Mutating a minibinder against cytochrome c

The target is cytochrome c from Cytophagales, possibly a single domain of the protein.

Target sequence: MKKALLTLSLIAAVSFASTAQTSIPPKIQKLLQKNTCLACHNPDKKLVGPAYKDVMKEKKYKASEIVALIYKPNPKNWPGYPPMMAMPQVPKAEAEEIAKWITTLK

Starting minibinder: QELERLLRRERAERVVRRHLRRMKSPSAALRRAFELIIEYDEDGDPEAFAEIADLAMGMSRRDRLAILEVAKEIGLEVLVRLIASIIAHQ

Structure prediction before any mutation:
């Protein structure tokens, strides 16, 4: 009984320390879906690509730099991840909106 | 809508089975990747997609090409581009 009680307390404490999920503005959600960004990215967790928050934490990119990387990614920036494909089909204005939003993440 | 989903699943399963039958000794990783492709085709789950990518990073060129051919036949354009990118960086 004492061991079971301690185990429950540890699980509960870990659960309360779980990361909060980032809310994506509806306009940005549509752009991310339209341009297939969410197949590989999530704001909070690693998928195929790094979490958008980790991009900002590790690289501290300006929005213009993110736009450039959408069109000409550099896989050496993220060793161990599958290489991001270039996305030449993303309209410039949409890439700018997405990149601007990414820079707001902390 | 359920009938369309079942027919889509059955088509993807047939593609995967055909490719597996043509292969000598497909690895456990490749079999798992093919199972995930069926799941991803059905519901677009990014977690399944991420697992396919992780498995492909550890595969031989032969097995990556097998994933590429299955993805092409099913019509999974984003997966095709991803696997092609992985192959190109070898």
């Amino acid at each position: 009984m004492k061991k079971a009680l301690l185990t429950l307390s540890l699980i509960a404490a870990v659960s309360f320390a779980s990361t909060a999920q980032t809310s994506i503005p509806p306009k940005i959600q549509k752009l991310l879906q339209k341009n297939t960004c969410l197949a590989c990215h999530n704001p909070d967790k690693k998928l195929v690509g790094p979490a958008y928050k980790d991009v900002m934490k590790e690289k501290k990119y300006k929005a213009s730099e993110i736009v450039a990387l959408i069109y000409k990614p550099n896989p050496k920036n993220w060793p161990g991840y599958p290489p991001m494909m270039a996305m030449p089909q993303v309209p410039k204005a949409e890439a700018e909106e997405i990149a601007k939003w990414i820079t707001t993440l902390k | 809508q359920e009938l369309e989903r079942l027919l889509r699943r059955e088509r993807a399963e047939r593609v995967v089975r055909r490719h597996l039958r043509r292969m000598k000794s497909p690895s456990a990783a490749l079999r798992r990747a093919f199972e995930l492709i069926i799941e991803y085709d059905e519901d677009g789950d990014p977690e399944a997609f991420a697992e396919i990518a992780d498995l492909a990073m550890g595969m031989s060129r032969r097995d990556r090409l097998a994933i590429l051919e299955v993805a092409k036949e099913i019509g999974l354009e984003v997966l095709v581009r991803l696997i092609a990118s992985i192959i190109a960086h070898q």

All structures and binding effects described here are computed, not measured.

Step 1. E47S+A50I+A53V+I86T alters binder helices 3 and 5. E47 forms a salt bridge with target K45, A50 touches target L47 and V48, A53 meets V48, and I86 rests on target P82 and P83. Following these mutations, binding is predicted to be far weaker than for the starting design. No reliable complex emerges. Branched side chains may crowd the space the alanines occupy, though the lost charge could also matter.

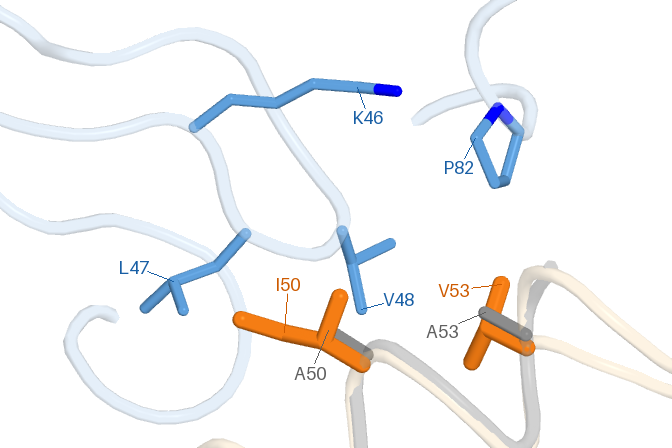
A50I and A53V overlaid on the earlier pose near target L47 and V48, with old side chains gray, new ones orange and target residues blue. Only one of the repeated predictions is pictured each time, with dashes for its possible hydrogen bonds; the description keeps to bonds found in a majority of the models.

Step 2. F49Y+L82F changes the binder's F49, which lies against target A39, C40 and V48, and its L82, against target V48 and M85. The prediction flags a large affinity loss. The variant finds no dependable placement, perhaps because this nonpolar patch lacks room for an added hydroxyl or ring.

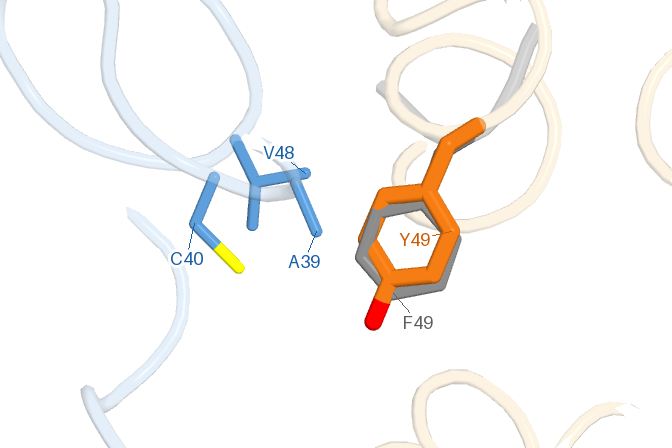
F49Y beside target A39, C40 and V48.

Step 3. F49L+A53R replaces the same phenylalanine and the alanine facing target V48. Against the working design, still the starting sequence, this variant is expected to bind far more weakly. Its position is uncertain. A long, charged arginine plausibly fits poorly against a valine.

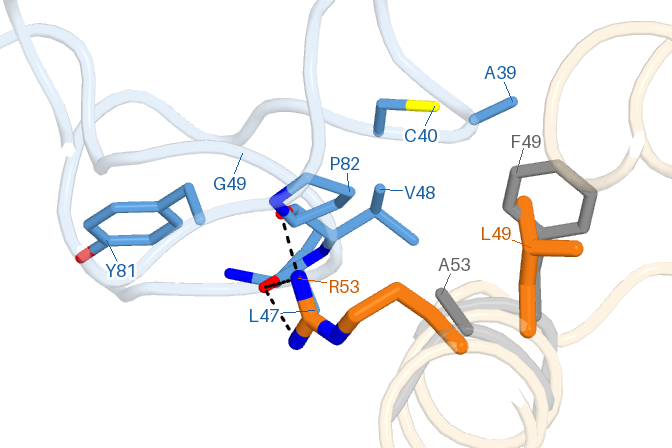
F49L and A53R near target A39, C40, V48 and P82.

Step 4. L7A+I74A+V80T+R81M changes three binder residues without lasting target contacts, along with R81, which touches target M85. Together, the mutations decrease predicted affinity. M81 still meets that methionine, but binder V78 leaves target T36 and binder L82 leaves target M85. Trimming nonpolar side chains away from the interface may disturb the support for helix 5.

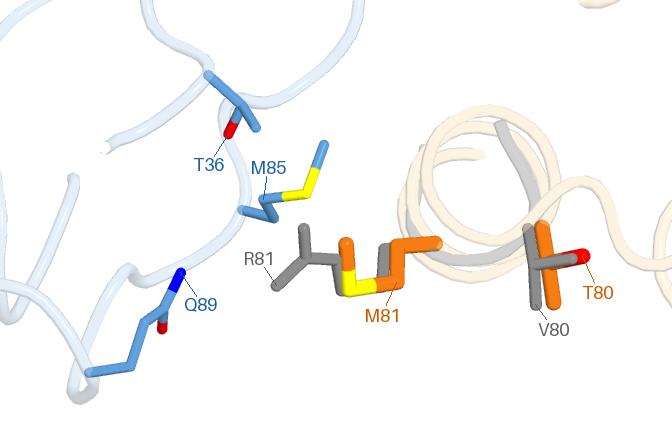
R81M and V80T near target T36 and M85.

Step 5. P46M+S85I replaces the binder proline that touches target L47 and the serine that hydrogen-bonds to the backbone of target P83. The result is predicted to be a much poorer binder, with no trustworthy pose. Isoleucine's side chain cannot make that hydrogen bond, and methionine gives up proline's rigidity; either could be responsible.

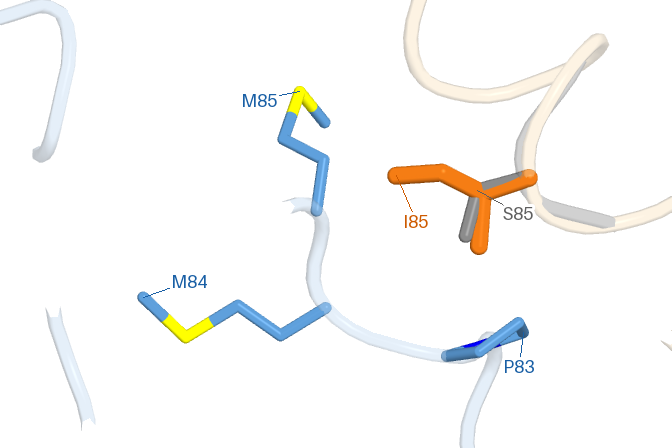
S85I overlaid on the earlier pose beside target P83, M84 and M85.

Step 6. F49L+A53V+M57Q+I86V changes two binder residues that touch target V48 and two, M57 and I86, that touch target P82. Following this change, the target is expected to be held far more weakly. L49 keeps target A39 and V48, while binder L82 gains target C40. V53 and Q57 meet target P82, but V86 only grazes it, and binder S85 loses its hydrogen bond. A poorer fit along this proline-rich loop is a likely cause.

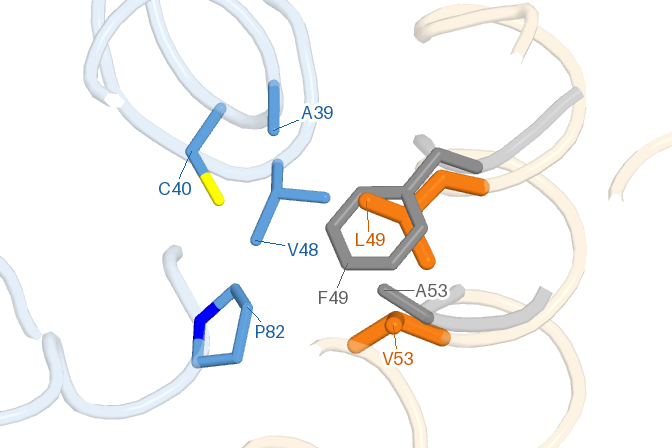
F49L and A53V with target A39, C40, V48 and P82.

Step 7. F49L+V78I pairs the phenylalanine at target A39, C40 and V48 with the helix 5 valine at target T36. The calculation flags an affinity gain, and this becomes the working design. L49 retains A39 and V48, I78 reaches A39, and binder D54 forms a salt bridge with target K46. The two aliphatic side chains may fit better around A39, which suggests that the accompanying mutations drove the losses in steps 3 and 6.

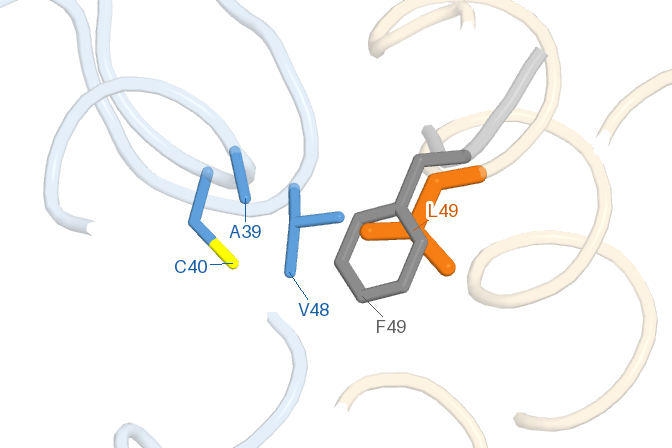
F49L facing target A39, C40 and V48.

Step 8. P46L+D54A+R81M+S85W replaces the binder residues that touch target L47, pair with K46, touch M85 and hydrogen-bond to P83, respectively. Compared with the working design, the variant is modelled as binding far more weakly. No convincing complex forms. Losing polar links while forcing tryptophan into a serine's space could explain this.

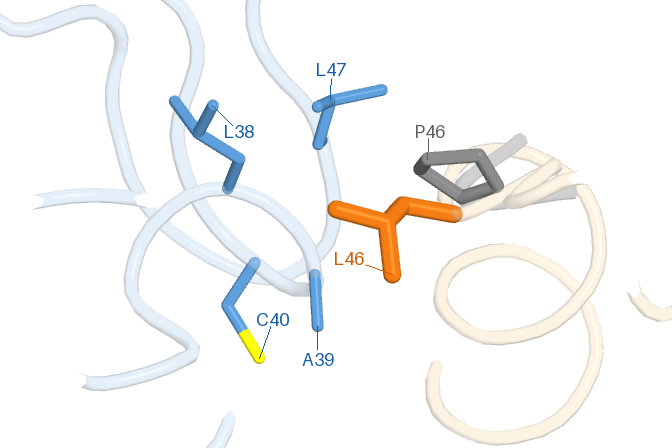
P46L overlaid on the earlier pose near target L38, A39 and L47.

Step 9. P46A+L49V shrinks the binder residues lying against target L47 and against target A39 and V48. The change sharply decreases computed affinity. A46 still touches L47, but V49 loses A39 and scarcely reaches V48. Valine seems too short here, although removing the proline may contribute.

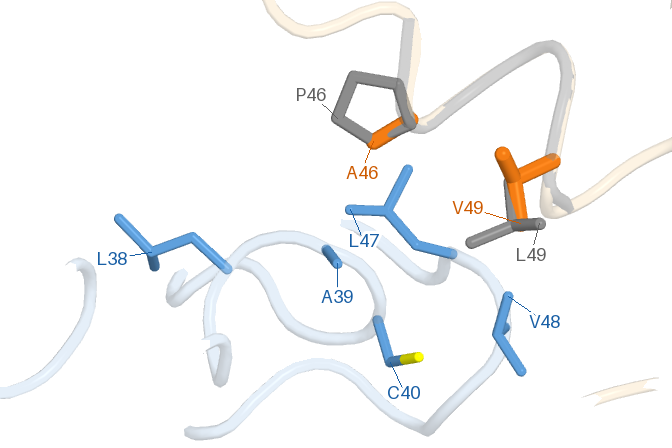
P46A and L49V near target A39, L47 and V48.

Step 10. H19E+I78P+R81M+I86M changes binder H19, which has no stable target contact, and the helix 5 residues touching target A39, M85 and P82, respectively. This is predicted to be a better binder and becomes the working design. P78 spans target T36 and A39, M81 spans target M85 and M87, and M86 keeps target P82. Binder M57, L82 and S85 gain target Y81, P82 and M85, respectively. Broader nonpolar packing apparently outweighs the loss of binder D54's salt bridge, though no single mutation can be credited.

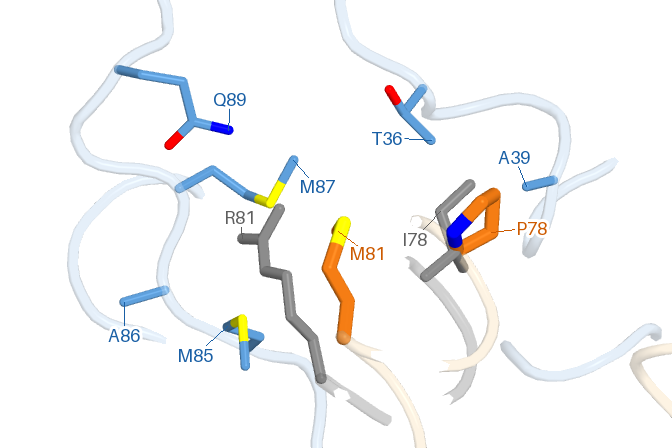
I78P and R81M beside target T36, A39, M85 and M87.

Step 11. L49M+A50I+A53V+M57P alters the three helix 3 residues around target V48, plus the methionine against target Y81 and P82. Following these mutations, predicted binding is far weaker. The variant has no well-defined pose. Enlarging the alanines may again cause crowding, and proline can break a helix.

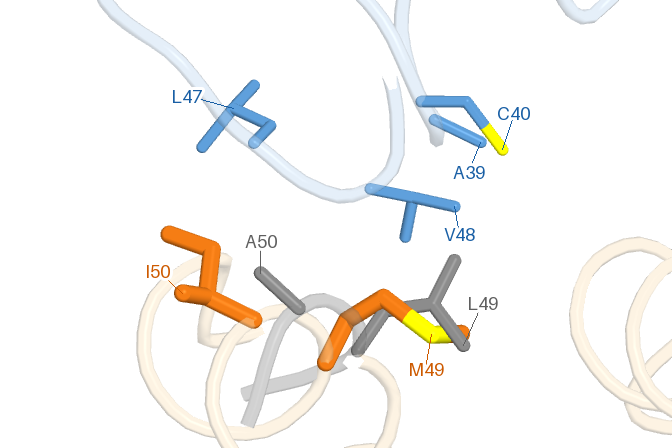
L49M and A50I overlaid on the earlier pose near target A39, L47 and V48.

Step 12. A50D+M81F replaces the binder alanine against target L47 and V48 and the methionine against target M85 and M87. The model flags an affinity loss. D50 keeps both neighbors and adds a salt bridge to target K46, but F81 misses M87 and binder M57 loses target Y81. The new ion pair probably cannot offset reduced packing and a charge beside nonpolar residues.

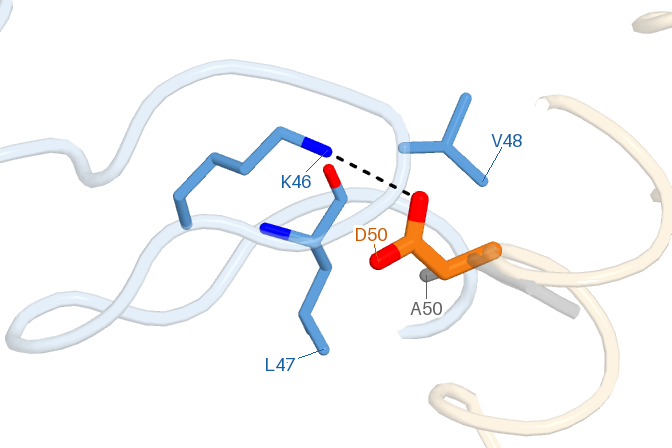
A50D with target K46, L47 and V48.

Step 13. P46M+P78Q removes the binder prolines that touch target L47 and target T36 and A39. Against the working design, the variant is expected to bind much more weakly. M46 adds target A39 and binder D54 regains its salt bridge, but Q78 loses target T36, binder L49 loses A39, and binder M81 loses target M87. The longer side chains may displace a better-fitting arrangement.

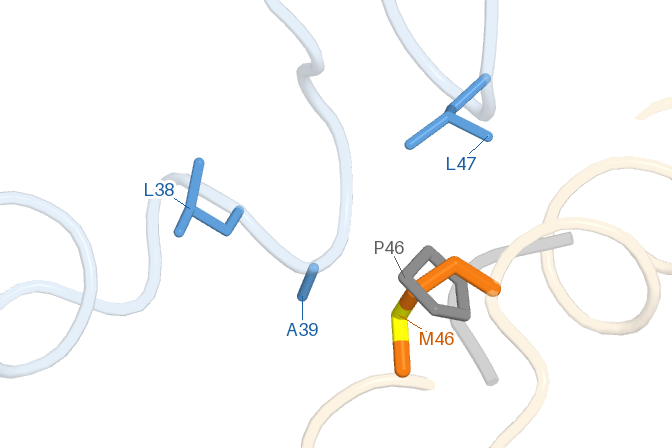
P46M near target L38, A39 and L47.

Step 14. L49P+A53K+M86I+H89Q changes two binder residues at target V48, along with those touching target P82 and P83. These mutations greatly decrease predicted affinity, leaving no credible docking arrangement. Proline may distort helix 3, and lysine, like arginine earlier, brings bulk and charge to an alanine's place.

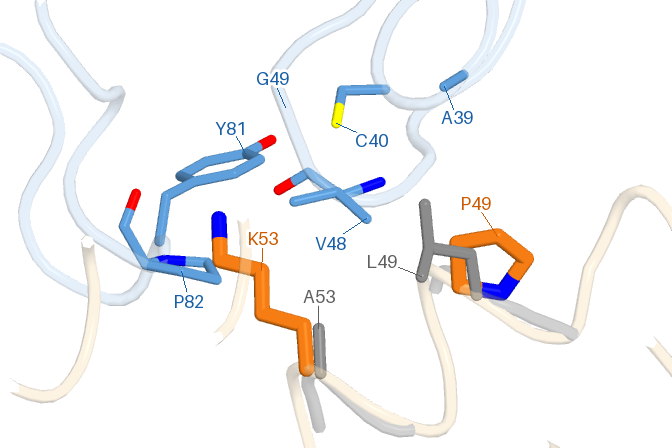
L49P and A53K overlaid on the earlier pose near target A39, V48 and P82.

Step 15. Q1S+A88E changes the binder's first residue and a helix 5 alanine, neither in steady contact with the target. The variant is predicted to be on par with the working design, which is retained. The new residues also make no lasting contact, which probably explains the tolerance.

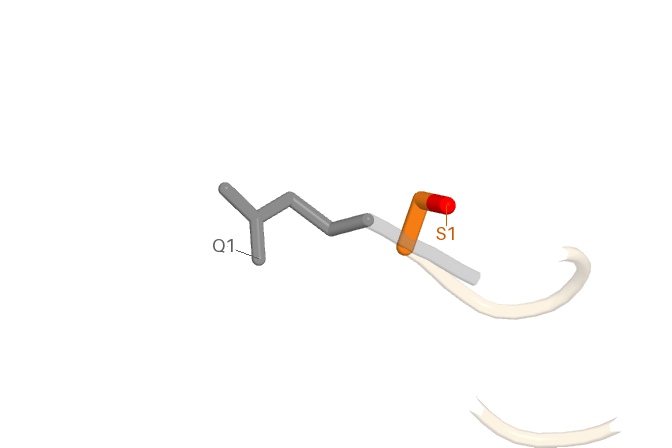
Q1S, with no target residue close enough to draw.

Step 16. L49P+M81F replaces the binder leucine against target A39 and V48 and the methionine against target M85 and M87. Following this change, binding is expected to be far weaker, and the pose is unresolved. M81F gave a milder loss alongside A50D, so proline in helix 3 is the likelier main cause.

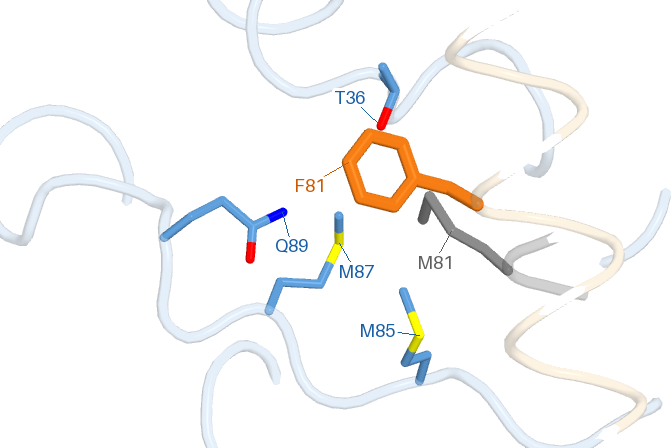
M81F near target M85 and M87.

The best design comes from step 10. It carries H19E+F49L+V78P+R81M+I86M relative to the start and is predicted to bind far better, with a confidently modelled interface.

Final sequence: QELERLLRRERAERVVRRELRRMKSPSAALRRAFELIIEYDEDGDPEALAEIADLAMGMSRRDRLAILEVAKEIGLEPLVMLIASMIAHQ

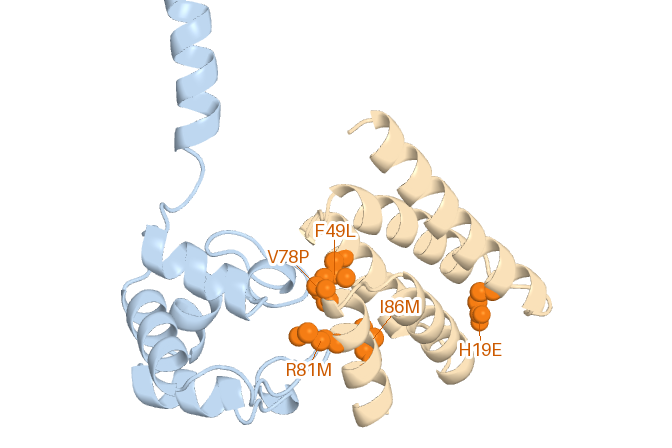
The final complex, with the target pale blue, the binder pale orange and side chains that differ from the start as orange spheres.

The predictions favor a closely fitted, mostly nonpolar face built from binder helices 3 and 5. On helix 3, they favor proline at 46 and alanines at 50 and 53 against target L47 and V48, leucine at 49 against target A39 and V48, and methionine at 57 against target Y81 and P82. On helix 5, they favor a compact proline at 78 against target T36 and A39, and flexible methionines at 81, against target M85 and M87, and at 86, against target P82. Binder L82 bridges target V48 and P82, and binder H89 rests on target P83.

Two polar links persist: binder E47 to target K45, and binder S85 to the backbone of target P83. A salt bridge to target K46 appears dispensable. The predictions disfavor replacing binder P46, adding bulk or charge at 50 and 53, placing valine or proline at 49, and putting phenylalanine at 81 or large nonpolar residues at 85. Because every mutation was tested alongside others, these preferences for individual positions remain inferences.